User: The target is a WD40 repeat domain-containing protein from Planotetraspora silvatica: MARATLTGHIDGVAAVVFRPDGTVLATVCRDRTARLWDVRSPYTPRPLGILEGHTDWIRGVAFSPDGIALATTSGDKAVRLWDVRSPNRPQQLAALKGHSAWVWGVAFSPDGTTLATAGGDNIVRLWRAAEGG
The starting antibody Fv is: VH: QVQLVQSGAEVKKPGSSVKVSCKASGGTIEMYGISWVRQAPGQGLEWMGGIIEVADETNYAQKFQGRVTITADESTSTAYMELSSLRSEDTAVYYCARDPILPGAPRGFVWGQGTTVTVSS VL: QSVLTQPPSVSEAPRQRVTISCSGSSSNIGGYDVNWYQQLPGKAPKLLIYYDDERPSGVSDRFSGSKSGTSASLAISGLQSEDEADYYCAAKDSSLNSYVFGGGTQLTVL

Co-folded model of the target and the binder:
């Protein structure tokens, strides 16, 4: 039996992920939005910010290990990075381009310095701040 | 350590252009925003604009719109700022700075050494 | 003039504490993180504080940042002569679609 139901998306919800501290949930949807939810209480979750900007279904979602950024992937071929330190006022950091088809999967490295994305273009791309040497 | 190494000082006449380079020595500009900030003698810091190459985004402060062009060349890890129609009040030190896009590093500017541009007749 | 307002100068005796204010608006400090930069004479600026109150590795815990509403503050405790510098607050500004700096504060250690 579910303790609460989180409503607001108007199409199929494709993925969910918890922020590492367990207090915020991110959901991504075929309605082209991602949503953030306060889940500190499992009985009374509250909506927080809405992430708009994708022009096609959102498929994948991941929090950075420190919980301050969110990555979303979409059929619009973009990987979007969001500043979610204030989850009721999320801000877009960048829309990364480099996939020629739907972007499906996304993950952060444990230290947060690398993002991996997987696309329908048969490419896995690593996005990182390269160190010198 | 990565160093942002800028091109050398320039002396220019009014009405001409200057192009300053900024190379990320020992690193990359790929997953960074690159900003240009100037500082006139005895004055504060003034953001001119910036580029995020992997996002095809370039933004300019309104004051410089139409006179500044910011570009990047990922193959050489070098960003460029060109300021046209120079006037004496454009005499300043011009800094490049990079700011990581990914959250695993501190979000804030790491600065180049600065490039002095003097505009005089 | 600067979008973010700082006092032009502050001074205090060695070993004491000083604060530097930064006043903005809802379009900048009220909605975005504040960074602080230290600029020693003749040098490029250096990141001192990010995300309102975080210190990069290598920055002394004598430096601390805070934010309330549309104002931010940098505090420096245990003042030392090497702290003499200009200090700048900075943030994004949504109404200007720009990054903005305060006018800078010259710190003198007496």
């Amino acid at each position: 039996m579910a303790r609460a139901t989180l409503t607001g998306h108007i199409d199929g919800v494709a993925a969910v992920v918890f922020r590492p501290d367990g207090t915020v949930l991110a959901t991504v949807c075929r309605d082209r939005t991602a949503r953030l939810w306060d889940v500190r209480s499992p009985y009374t979750p509250r909506p927080l910010g809405i992430l708009e900007g994708h022009t096609d279904w959102i498929r994948g979602v991941a929090f950075s290990p420190d919980g301050i950024a969110l990555a979303t992937t979409s059929g619009d071929k973009a990987v979007r990075l969001w500043d979610v330190r204030s989850p009721n006022r999320p801000q877009q950091l960048a829309a990364l381009k480099g996939h020629s088809a739907w972007v499906w999967g996304v993950a952060f490295s444990p230290d947060g310095t690398t993002l991996a994305t997987a696309g329908g273009d048969n490419i896995v791309r690593l996005w990182r701040a390269a160190e010198g040497g | 350590q990565v160093q942002l190494v800028q091109s050398g000082a320039e002396v220019k006449k009014p009405g001409s252009s200057v192009k300053v380079s900024c190379k990320a020595s020992g690193g990359t500009i790929e997953m960074y925003g690159i900003s240009w900030v100037r500082q006139a003698p005895g004055q504060g810091l003034e953001w001119m604009g910036g580029i995020i190459e992997v996002a095809d985004e370039t933004n300019y402060a309104q004051k410089f719109q139409g006179r500044v062009t910011i570009t990047a060349d990922e193959s050489t890890s070098t960003a460029y700022m060109e300021l046209s129609s120079l006037r004496s009040e454009d005499t300043a030190v011009y800094y490049c700075a990079r700011d990581p896009i990914l959250p695993g590093a501190p979000r804030g500017f790491v600065w180049g050494q600065g490039t002095t541009v003097t505009v005089s007749s | 003039q600067s979008v973010l307002t700082q006092p032009p100068s502050v001074s205090e005796a060695p070993r004491q504490r000083v604060t530097i204010s930064c006043s903005g608006s809802s379009s900048n400090i009220g909605g975005y993180d504040v960074n602080w930069y230290q600029q020693l004479p003749g040098k490029a600026p250096k990141l001192l504080i990010y995300y309102d109150d975080e210190r990069p590795s290598g920055v002394s815990d004598r430096f601390s940042g805070s934010k309330s509403g549309t104002s931010a503050s940098l505090a420096i405790s245990g003042l030392q002569s090497e702290d003499e510098a200009d200090y700048y607050c900075a943030a994004k500004d949504s109404s200007l679609n720009s990054y903005v700096f305060g006018g800078g504060t010259q710190l003198t250690v007496l």
Where do they meet?

Advisor: With each chain numbered sequentially, the heavy-chain loops cover target strand residues including Leu81, Leu96 and Trp127, plus neighboring loops. The light chain sits near target Arg85. All structures and effects here are computed, not measured, with effects resting on how a model rates the predicted interface. The best design so far serves as the template.

User: What does heavy-chain G104S + A105F do? In CDR-H3, Gly104 makes a backbone hydrogen bond with target Gly112, and Ala105 has no steady contact.

Advisor: This design is predicted to boost binding and becomes the template. Ser104 hydrogen-bonds to target Asp66, while Phe105 lies against Thr113, Ala129 and Ala130. The new hydroxyl or the larger hydrophobic surface could be responsible.

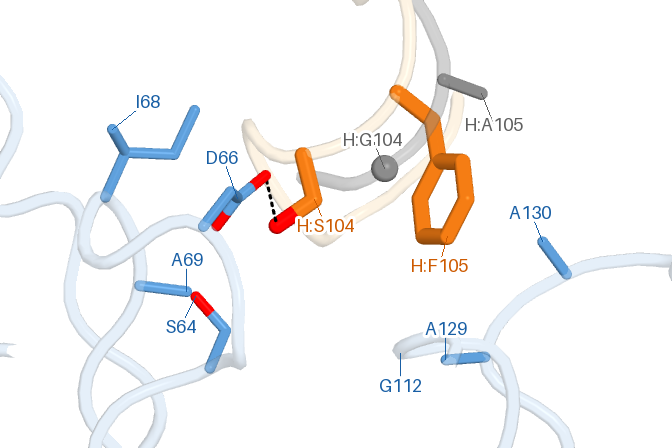
Heavy-chain G104S + A105F near target Asp66, Gly112 and Ala130, with old side chains gray, new ones orange and target residues blue. Each close-up shows one of several predicted models, with close polar atoms joined by dashes; the text follows the consensus of the predictions, so the two can differ.

User: And heavy-chain Y32H + G33A, in CDR-H1? Tyr32 hydrogen-bonds to target Glu131, while Gly33 makes no lasting contact.

Advisor: The pair is predicted to boost binding, so it is kept. His32 only grazes target residues 128 to 130, and Ala33 stays clear. Heavy-chain Met31 and Leu102 gain contacts with target Leu115 and Phe108, respectively, suggesting an indirect benefit.

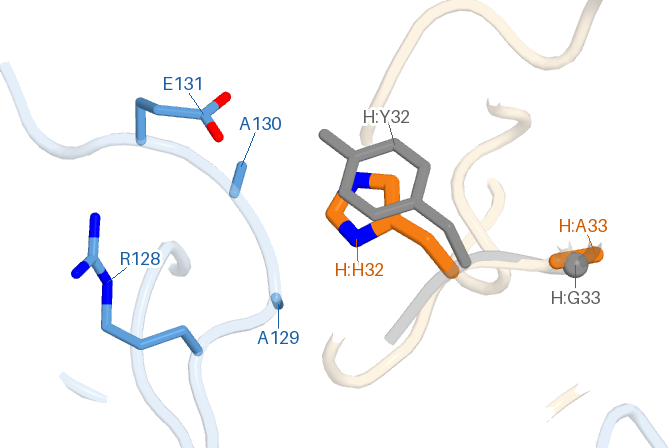
Heavy-chain Y32H + G33A beside target Arg128 through Glu131.

User: What about heavy-chain E30D + E53P? Glu30 pairs with target Arg125 and hydrogen-bonds to the Arg128 backbone. Glu53, in CDR-H2, has no steady contact.

Advisor: These substitutions are predicted to diminish binding sharply, and the template stands. Asp30 forms a salt bridge with Arg128 but loses Arg125, perhaps because it is shorter. Pro53 makes no contact but could distort its loop.

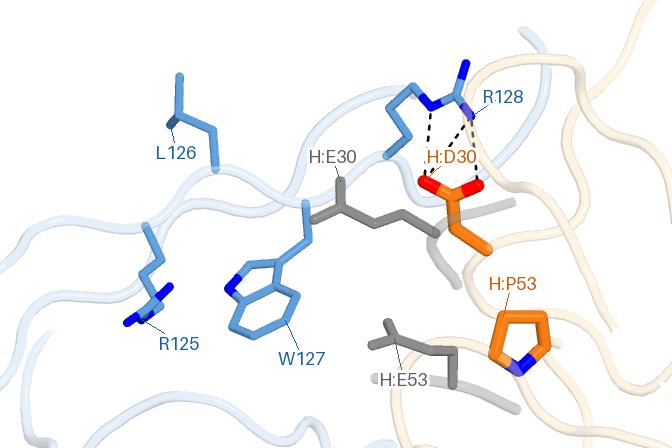
Heavy-chain E30D + E53P with target Arg125 through Arg128.

User: Neither heavy-chain Gly108 in CDR-H3 nor light-chain Pro56 in CDR-L2 steadily touches the target. What comes of G108R + P56M?

Advisor: Together they are predicted to boost binding, and both carry forward. Arg108 brushes target Ala129 and Ala130, while Met56 remains apart. Heavy-chain Phe105 shifts toward target Ile68 and Arg85, and Ser104 loses its hydrogen bond. These contacts do not clearly explain the gain.

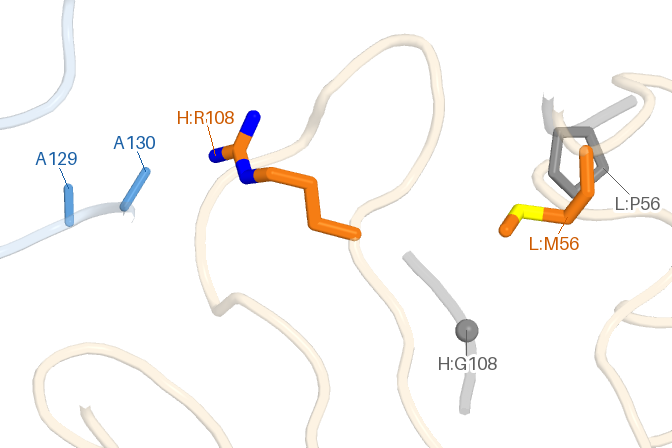
Heavy-chain G108R + light-chain P56M, with target Ala129 and Ala130.

User: How about heavy-chain E30D + R108L? Glu30 now bridges to target Arg125 and Arg128 and rests on Trp127. Arg108 skims Ala129 and Ala130.

Advisor: This design is predicted to diminish binding and is set aside. Asp30 holds only the Arg128 backbone, Leu108 has no steady contact, and heavy-chain Arg98 loses its salt bridge to target Glu131. Weaker charge pairing is a plausible cause.

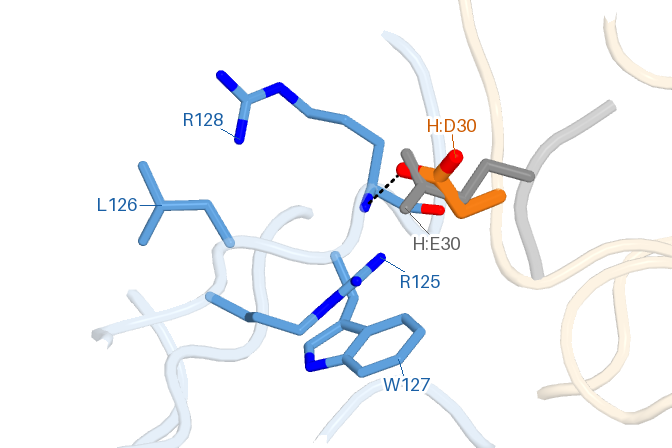
Heavy-chain E30D beside target Arg125 through Arg128.

User: Consider heavy-chain P103Y + light-chain Y51T. Pro103 nestles against target Ile68, Ala69, Asp83 and Arg85, and Tyr51 leans on Arg85.

Advisor: The change is predicted to diminish binding greatly, leaving the template in place. Tyr103 retains only Arg85, which Thr51 hardly reaches. Proline's compact ring may fit better, and threonine lacks a flat face for arginine to lie on.

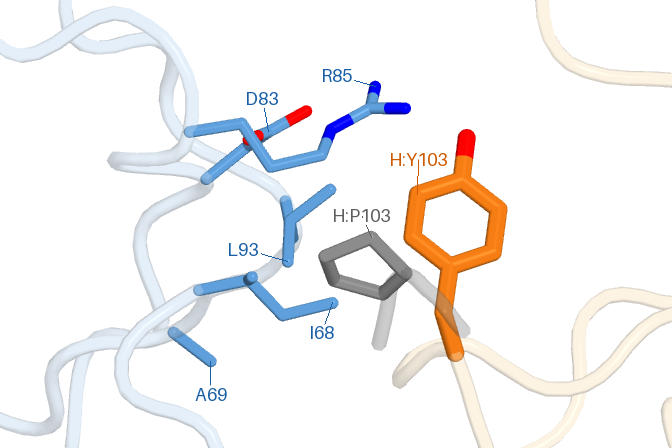
Heavy-chain P103Y near target Ile68, Ala69, Asp83 and Arg85.

User: And heavy-chain A55V + S104F? Ala55 lightly touches target residues 94 to 97, and Ser104 grazes Ile68.

Advisor: They are predicted to diminish binding severely and are dropped. No reliable pose emerges, so crowding by either larger side chain is only a guess.

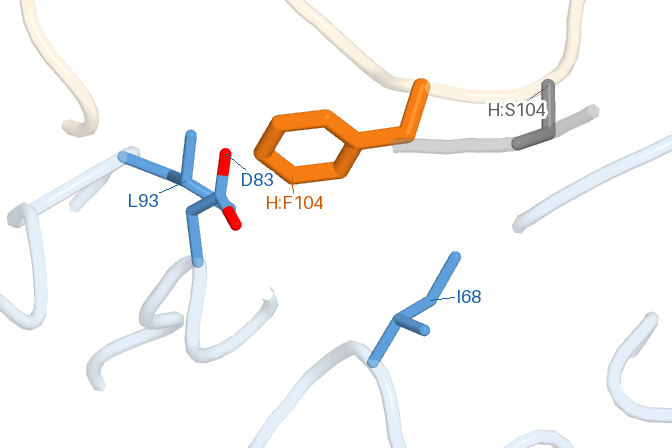
Heavy-chain S104F laid onto the template's pose, near target Ile68, Asp83 and Leu93.

User: What happens with heavy-chain R98S + light-chain Y51A? Arg98 pairs with target Glu131, and Tyr51 rests against Arg85.

Advisor: This pair is predicted to diminish binding markedly, so the template stays. The model cannot place the antibody confidently. Removing the charge, the aromatic ring or both could account for that.

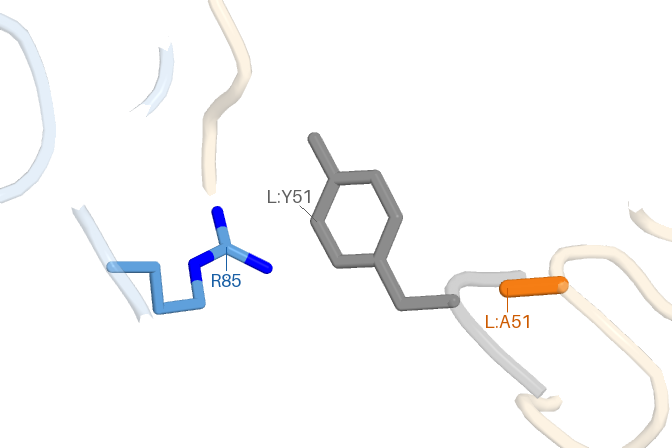
Light-chain Y51A with target Arg85.

User: What of heavy-chain H32Y + D56E? His32 brushes target Ala129 and Ala130, while Asp56 contacts Lys97.

Advisor: The design is predicted to diminish binding and is not kept. Tyr32 regains its hydrogen bond to Glu131 and Glu56 still meets Lys97, but heavy-chain Thr28 and Glu30 lose contact with target Arg128 and Trp127, respectively. The restored bond may not offset that loosening.

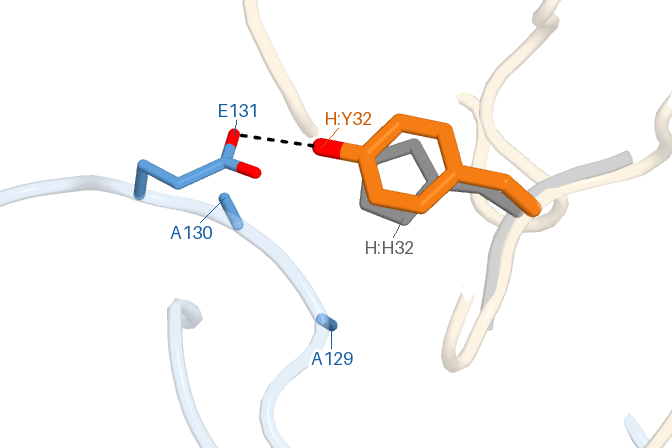
Heavy-chain H32Y beside target Ala129, Ala130 and Glu131.

User: How does heavy-chain R108S + light-chain Y51N fare? Arg108 just reaches target Ala129 and Ala130, and Tyr51 lies on Arg85.

Advisor: It is predicted to diminish binding steeply and is discarded, with no dependable pose to inspect. Asparagine may be a poor stand-in for the ring, though losing Arg108 could also matter.

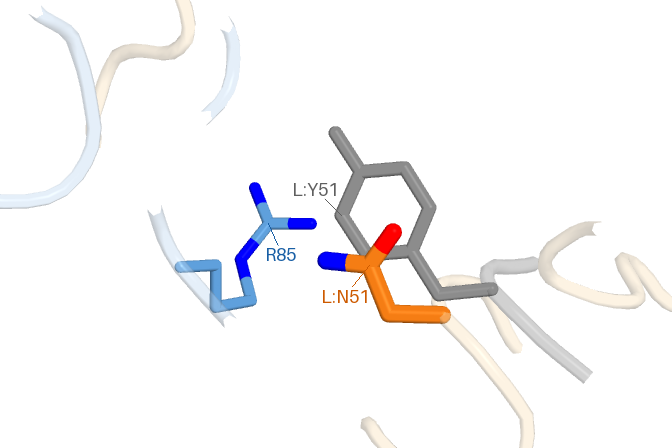
Light-chain Y51N with target Arg85.

User: And heavy-chain M31A + S104G? Met31 contacts target Leu81, Leu96, Leu115, Trp127, Arg128 and Ala129, whereas Ser104 skims Ile68.

Advisor: These are predicted to diminish binding greatly, and neither carries forward. The pose is uncertain. Alanine probably leaves the hydrophobic patch unfilled, and glycine may loosen CDR-H3.

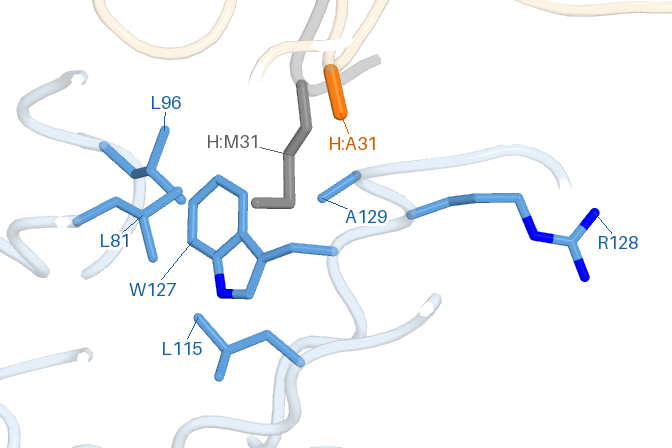
Heavy-chain M31A among target Leu81, Leu96, Leu115 and Trp127.

User: What about heavy-chain P106W + light-chain Y99R, in CDR-H3 and CDR-L3? Neither old residue has a steady target contact.

Advisor: The combination is predicted to boost binding and becomes the template. Neither new residue engages the target, but heavy-chain Ser104 recovers target Asp66, Leu102 reaches Ala129, and Phe105 moves onto Gly112. The gain may come from reshaping CDR-H3.

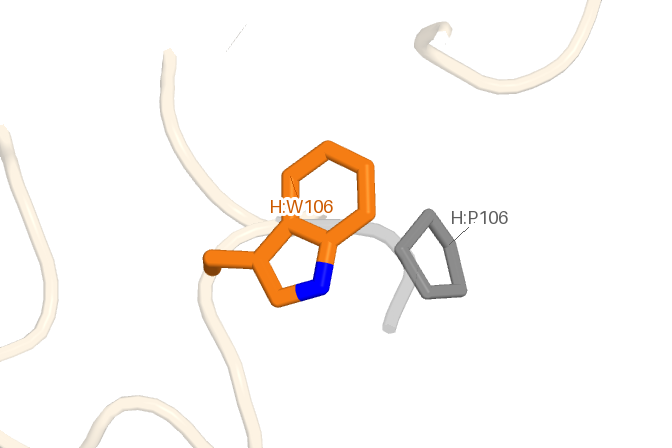
Heavy-chain P106W, with no target residue close enough to draw.

User: On this template, what does heavy-chain E30D + E53P do? Glu30 engages target Arg125, Trp127 and Arg128, while Glu53 stays clear.

Advisor: Again it is predicted to diminish binding, though less steeply, and the template holds. Asp30 keeps Arg128 but loses Arg125 and Trp127, and Pro53 makes no contact. Insufficient reach fits every Asp30 design, although none isolates it.

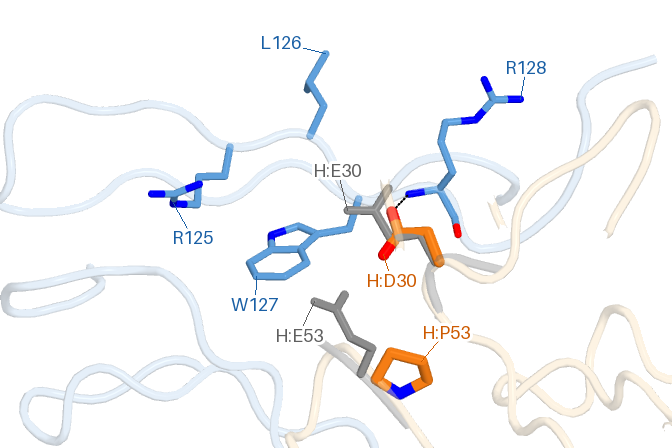
Heavy-chain E30D + E53P beside target Arg125 through Arg128.

User: And heavy-chain M31I + light-chain Y51E? Met31 lies against target Leu96 and residues 127 to 129, and Tyr51 against Arg85.

Advisor: This design is predicted to diminish binding severely and is dropped. No trustworthy pose results. Branched isoleucine may not fit where flexible methionine does, and glutamate's charge may not make up for tyrosine's ring.

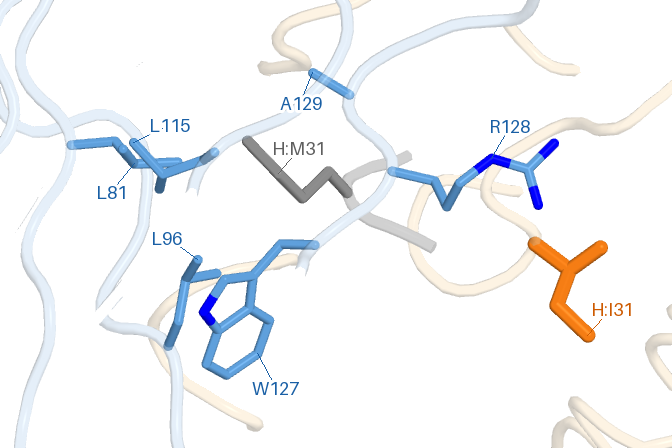
Heavy-chain M31I laid onto the template's pose, near target Leu96 and Trp127.

User: What follows from heavy-chain L102M + S104H? Leu102 touches target Leu81 and Ala129, and Ser104 hydrogen-bonds to Asp66.

Advisor: The pair is predicted to diminish binding sharply, so the template remains. Met102 contacts Ala69, Leu81 and Phe108, while His104 meets Asp66 without the hydrogen bond. That lost bond or the added bulk may outweigh the new packing.

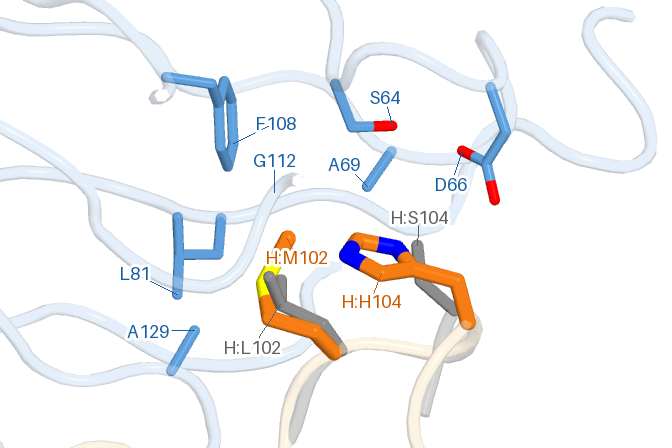
Heavy-chain L102M + S104H near target Asp66, Ala69, Leu81 and Phe108.

User: Which design is best overall, and what does this target want?

Advisor: The best carries heavy-chain Y32H + G33A + G104S + A105F + P106W + G108R and light-chain P56M + Y99R. It is predicted to bind far better than the start, with a confidently modelled interface.

Its sequence is: VH: QVQLVQSGAEVKKPGSSVKVSCKASGGTIEMHAISWVRQAPGQGLEWMGGIIEVADETNYAQKFQGRVTITADESTSTAYMELSSLRSEDTAVYYCARDPILPSFWRRFVWGQGTTVTVSS VL: QSVLTQPPSVSEAPRQRVTISCSGSSSNIGGYDVNWYQQLPGKAPKLLIYYDDERMSGVSDRFSGSKSGTSASLAISGLQSEDEADYYCAAKDSSLNSRVFGGGTQLTVL

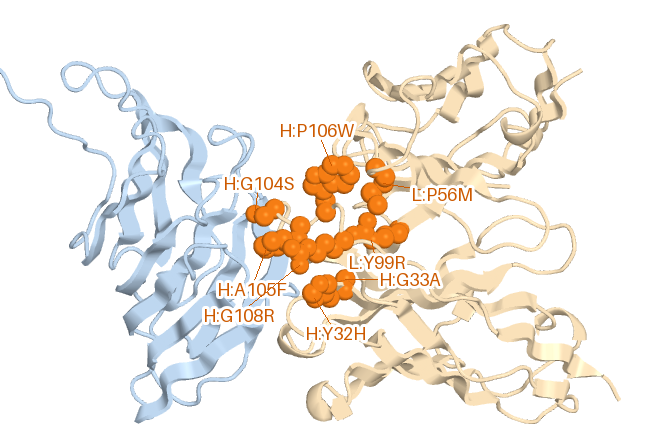
The final complex, with the target pale blue, the antibody pale orange and changed side chains as orange spheres.

The predictions favor hydrophobic heavy-chain contacts: flexible Met31 on target Leu96 and Trp127, Leu102 on Leu81, compact Pro103 on Ile68, and aromatic Phe105 on Gly112, Thr113 and Ala130. Around these, they favor long, acidic heavy-chain Glu30 for target Arg125, small, polar Ser104 for Asp66, and basic Arg98 and Arg108 for Glu131. Target Arg85 suits light-chain Tyr51's ring and Asp33's negative charge.

They disfavor shortening heavy-chain Glu30, replacing Met31 or Arg108, adding bulk at 103 or 104, and removing light-chain Tyr51's ring. Because substitutions come in pairs, each individual preference remains an inference.